User: The target is a STAS domain-containing protein from Desulfonatronovibrio, possibly just one domain of it: MANFEVSSDSTKAVMNLQGNLNVEHASELHRMILETLQKHEVVQIDMSNVESVDLTFLQLVCALYKEAVRGGKRLIFEPIPHRIVKKAEKMGFTEEYTGGYFWKGDVDA

The starting binder is a nanobody, numbered sequentially along its chain: QVQLQESGGGLVQPGGSLRLSCAASGSISSIISMGWYRQPPGKQREWVATINRRGGAIYADSVKGRFAISRDNAKNTVYLQMNDLKPEDTAVYYCNAVLRRSLSWGQGTQVTVSS

Modelled complex:
């Protein structure tokens, strides 16, 4: 489901996600990302191997951004497959809706 | 492999404005995100603002509405426009670039808000 890479000085972690990110895994993903944010200044979520997302996961992302800001931490979703970015946009998760936490896939910028 | 050079700091009166610049060089295609941090006298470094590759900006609550982060891709430069400056904005401001395995930091530029 996820594996981790941590910088040598422990200031940054990369969490590599894979598979279907949905309601079944939402609580676990929420806890894992929050715990990682507590341990590091910057957390990057690599979604390269993510197959799908649903509305529950997208709502979780918005909550996680708010938690990161409250804690003075940086949360970055990069890369995100273009098809996942488009699916999120169709569900209403746009830069305007997310207050600037717009996801950036590979290409569409 | 990314070098960052800040400029634009200085002494300004309360209510004034400054624009900070951060020029990036080196392996700039490796940069995931750029941003600004600040370290007030005697305090820990704190996050100020972030800009993503698409230009989306996120701000700390303490500066929202007063500061604006932007990017000029042709110059590989990120800016922080700081308006309505207050004495509590006094700090060394650091530019930061996030790479996959590391963070890169500039040397910092001093901003002092005092009458």

Where does it sit?

Expert: Across the target's strands and an adjacent helix. Binder R100, in CDR3, forms salt bridges with target E5 and D46, while binder S33, T50 and N96 hydrogen-bond to target R74. All structures and binding outcomes here are predicted, not measured. Each variant is built on, and compared with, the best design so far, called the template.

User: Do R to K at position 54 and S to P at position 102 favour binding?

Expert: They strongly disfavour predicted binding. Both binder residues only graze the target beforehand, and the variant has no reliable pose. Proline may constrain CDR3, but the contacts don't explain the loss.

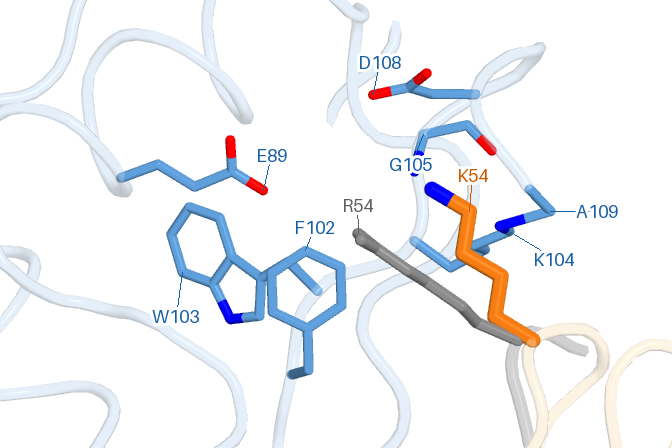
R to K at position 54, overlaid near target W103 and K104, with the old side chain gray, the new orange and target residues blue. Dashes in these pictures mark polar contacts in a single prediction; some don't hold up in repeat predictions, and the text doesn't count them.

User: Do I to L at position 58 and R to N at position 100 enhance affinity?

Expert: No, predicted affinity is greatly diminished, and no convincing pose emerges. Short, neutral asparagine cannot replace arginine's salt bridges to target E5 and D46, making it the likelier cause.

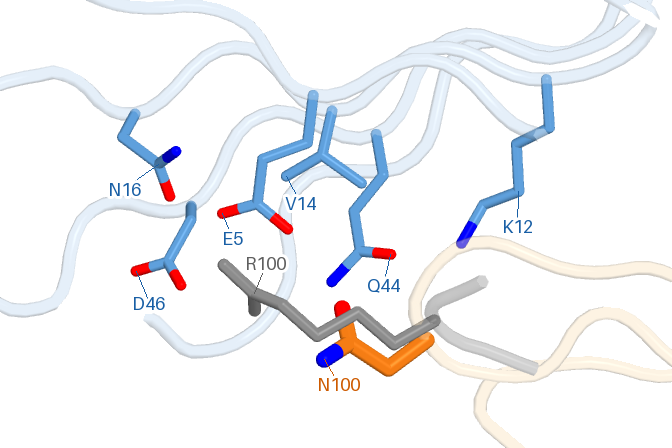
R to N at position 100, overlaid near target E5, N16 and D46.

User: Do M to V at position 34 and Y to F at position 59 enhance binding?

Expert: Yes, they enhance predicted binding, and both enter the template. Before and after, CDR1 position 34 only brushes target R74, and CDR2 position 59 target V69, so the contacts leave the gain unexplained.

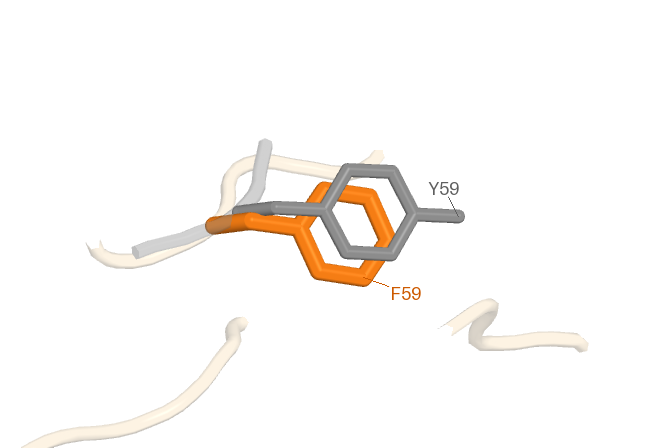
Y to F at position 59, with no target residue close enough to draw.

User: How does V to E at position 34 with L to N at position 103 stack up?

Expert: Far behind in the predictions, without a dependable pose. Binder L103 rests against target K12 and V42, a contact polar asparagine probably suits poorly. Position 34 usually faces a nanobody's core, where a charge could also hurt.

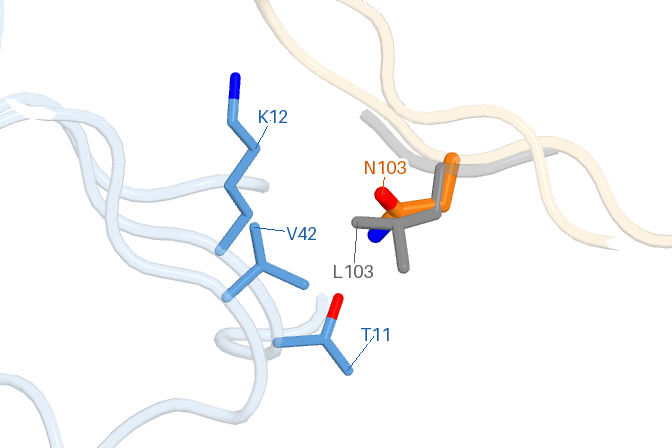
L to N at position 103, overlaid near target K12 and V42.

User: True or false: T to Q at position 50 with I to L at position 58 binds less tightly.

Expert: False; it is predicted to bind more tightly and becomes the template. In CDR2, the longer Q50 keeps the hydrogen bond to target R74, lies against that residue and reaches the backbone of L75. Binder L58 settles onto target Y65, V69 and Y101, where isoleucine made little contact. Either mutation may contribute. Leucine's success here also points to position 100 for the earlier loss.

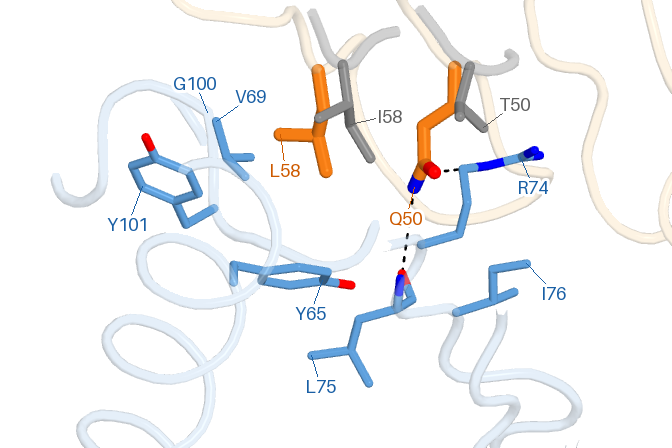
T to Q at position 50 and I to L at position 58, with target Y65, V69, R74, L75 and Y101.

User: Do Q to T at position 50 and L to V at position 58 favour binding?

Expert: They heavily disfavour it in the model. Threonine retains only the hydrogen bond to target R74, and valine hardly reaches target V69. Both appear too short.

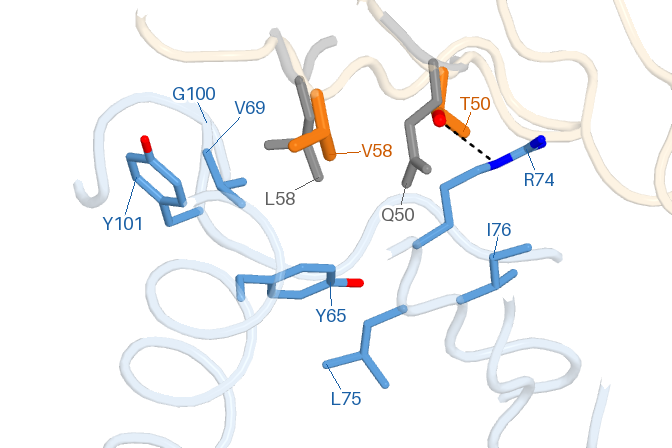
Q to T at position 50 and L to V at position 58, with target Y65, V69, R74 and L75.

User: Is affinity enhanced by L to S at position 99 with R to K at position 100?

Expert: No, computed affinity drops sharply. Binder S99 keeps the backbone hydrogen bond to target K12, but K100 loses the links to target E5, D46, V14 and N16. Positive charge alone seems insufficient; arginine's forked tip can engage several partners at once.

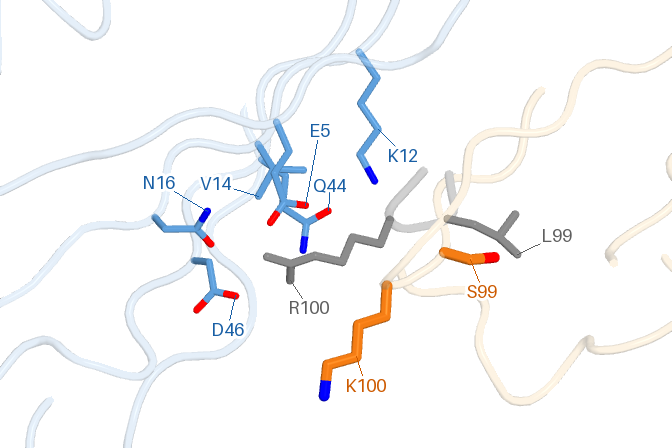
L to S at position 99 and R to K at position 100, with target E5, K12, N16 and D46.

User: Do S to D at position 33 and G to I at position 56 improve binding?

Expert: No, they reduce predicted binding. Binder D33 turns a hydrogen bond with target R74 into a salt bridge, and I56 gains contact with target W103 and K104. However, binder I32 leaves target Q44 and binder R53 leaves target E78, perhaps outweighing those gains.

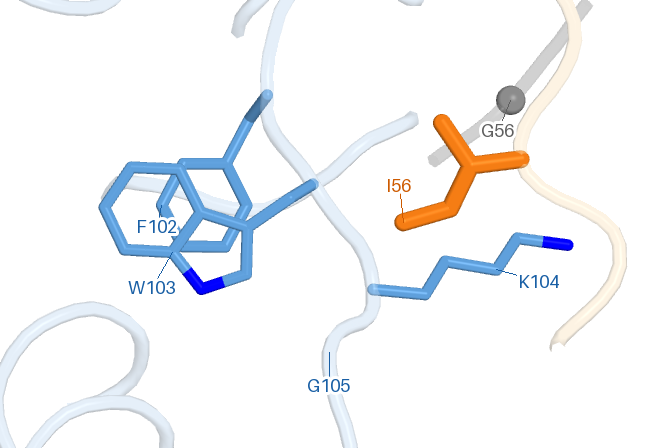
G to I at position 56, with target W103 and K104.

User: How does Q to T at position 50 with L to I at position 99 compare?

Expert: It is predicted to trail the template. Binder T50 still touches target R74 but loses the hydrogen bonds to it and L75. Binder I99 loses the backbone bond to target K12, possibly because its branching alters the loop.

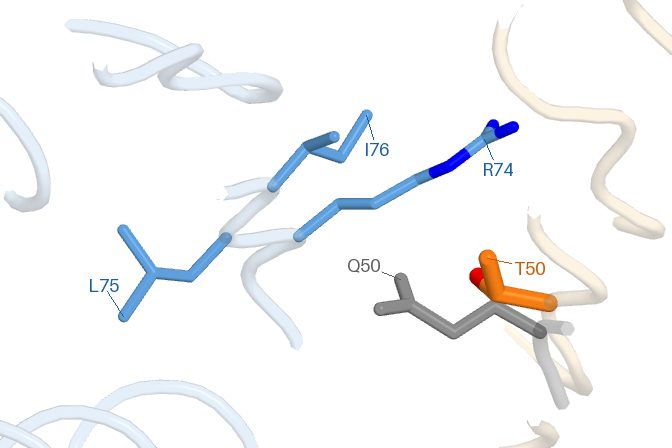
Q to T at position 50, with target R74, L75 and I76.

User: True or false: S to E at position 33 with F to Y at position 59 binds less tightly.

Expert: True, by prediction. Binder E33 gains a salt bridge to target R74, but binder Q50 loses its bond to target L75, and the Q44 and E78 contacts slip as with aspartate. Position 59 stays marginal. An acid at 33 may unsettle its neighbours, though restoring tyrosine could also matter.

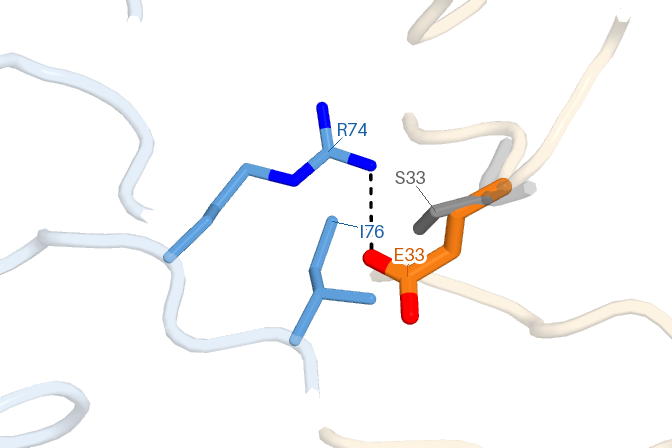
S to E at position 33, with target R74 and I76.

User: Do S to Y at position 33 and R to Y at position 54 favour binding?

Expert: They greatly disfavour modelled binding, and the nanobody docks differently. Binder Y33 meets target Y101 instead of R74 and I76, while Y54 gives up arginine's hold on target I80 and the K104 backbone. The rings may not fit the original arrangement.

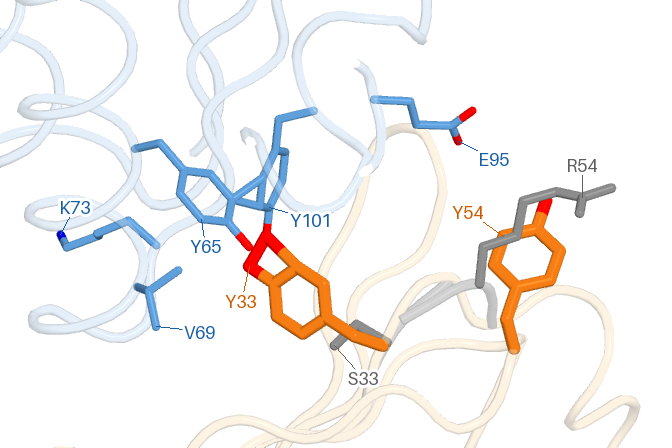
S to Y at position 33 and R to Y at position 54 near target E95 and Y101, with the old binder overlaid on the new pose.

User: Do N to I at position 52 and V to E at position 98 raise affinity?

Expert: No, expected affinity is much lower, and the pose shifts. Binder I52 meets target Y101 rather than skimming L75 and I76. Binder E98 abandons valine's place against target K12, V42 and I76 for R74, perhaps being too large and charged for it.

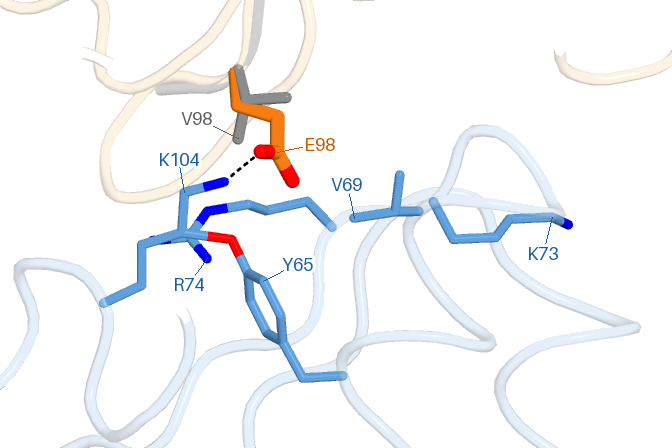
V to E at position 98 near target K73 and R74, with the old binder overlaid on the new pose.

User: Do Q to T at position 50 and V to L at position 98 enhance binding?

Expert: No, predicted binding falls steeply. In a shifted pose, binder T50 loses target R74 and L75, while L98 moves onto R74 as glutamate did. That suggests limited room at 98, even for a nonpolar residue.

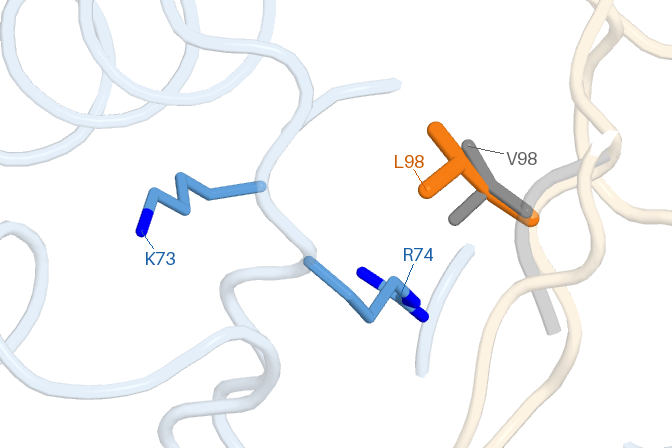
V to L at position 98 near target K73 and R74, with the old binder overlaid on the new pose.

User: Where does I to K at position 32 with S to E at position 33 stand?

Expert: Far behind by prediction, with no trustworthy pose. Binder I32 lies across target Q44, I76 and E78. Since E33 earlier allowed a pose, lysine probably adds damage by replacing that nonpolar surface.

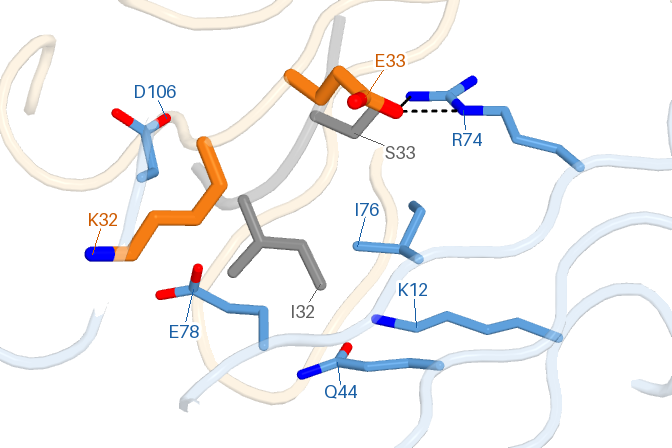
I to K at position 32 and S to E at position 33, with target Q44, R74, I76 and E78.

User: True or false: G to S at position 35 with R to N at position 53 binds less tightly.

Expert: True, much less tightly in the model, and in another pose. Binder G35 sits close to target R74 and R53 leans on target E78; neither replacement keeps a stable contact. Crowding at 35 or lost reach at 53 could be responsible.

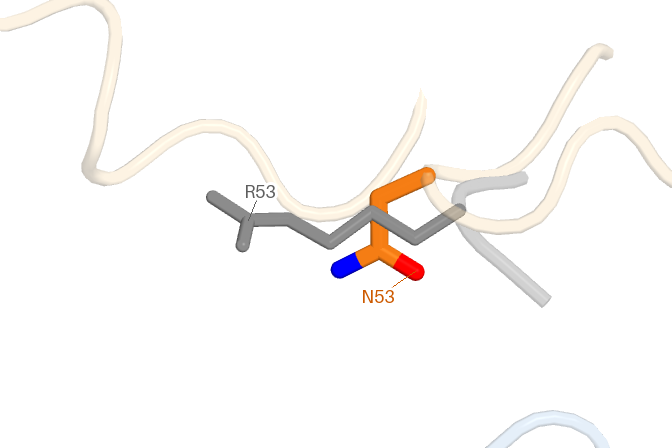
R to N at position 53, with the old binder overlaid on the new pose and no target residue close enough to draw.

User: Do L to F at position 58 and V to A at position 98 favour binding?

Expert: They favour predicted binding, and both are kept. Binder F58 covers target Y65 and V69, though no longer Y101. Binder A98 retains only target K12, while binder L103 picks up V42. The ring may suit the helix and alanine may ease crowding, but their effects can't be separated.

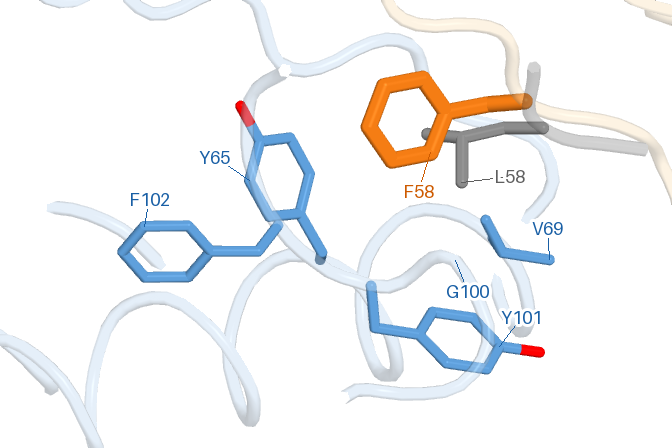
L to F at position 58, with target Y65, V69 and Y101.

User: Which design is best overall?

Expert: That variant, carrying V34, Q50, F58, F59 and A98. It has a confidently modelled interface and is predicted to bind far better than the start: QVQLQESGGGLVQPGGSLRLSCAASGSISSIISVGWYRQPPGKQREWVAQINRRGGAFFADSVKGRFAISRDNAKNTVYLQMNDLKPEDTAVYYCNAALRRSLSWGQGTQVTVSS

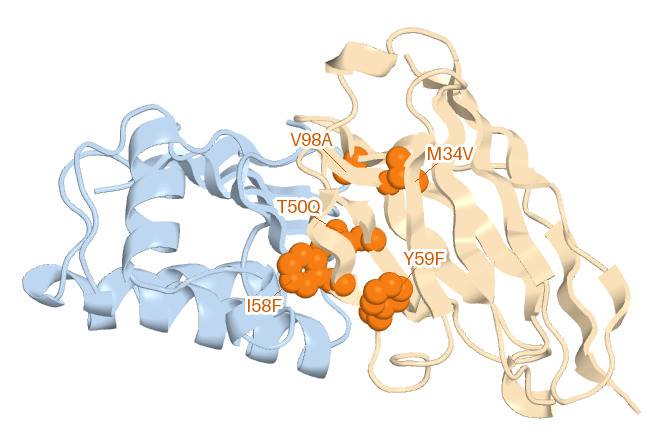
The final complex, with the target pale blue, the binder pale orange and side chains differing from the start as orange spheres.

User: What does this target want from a binder?

Expert: The predictions favour arginine at binder position 100 for target E5 and D46, and neutral hydrogen-bonding groups around target R74: a small serine at 33 and a glutamine at 50 that also reaches the L75 backbone. They favour leucine or phenylalanine at 58 against target Y65 and V69, nonpolar residues at 32 and 103, and a small one at 98. The best design also keeps arginines at 53 and 54 near target E78.

They argue against replacing binder R100, even with lysine, shortening 50 or 58, enlarging 98, or putting charge at 32 or 33. Because mutations come in pairs, each preference remains an inference.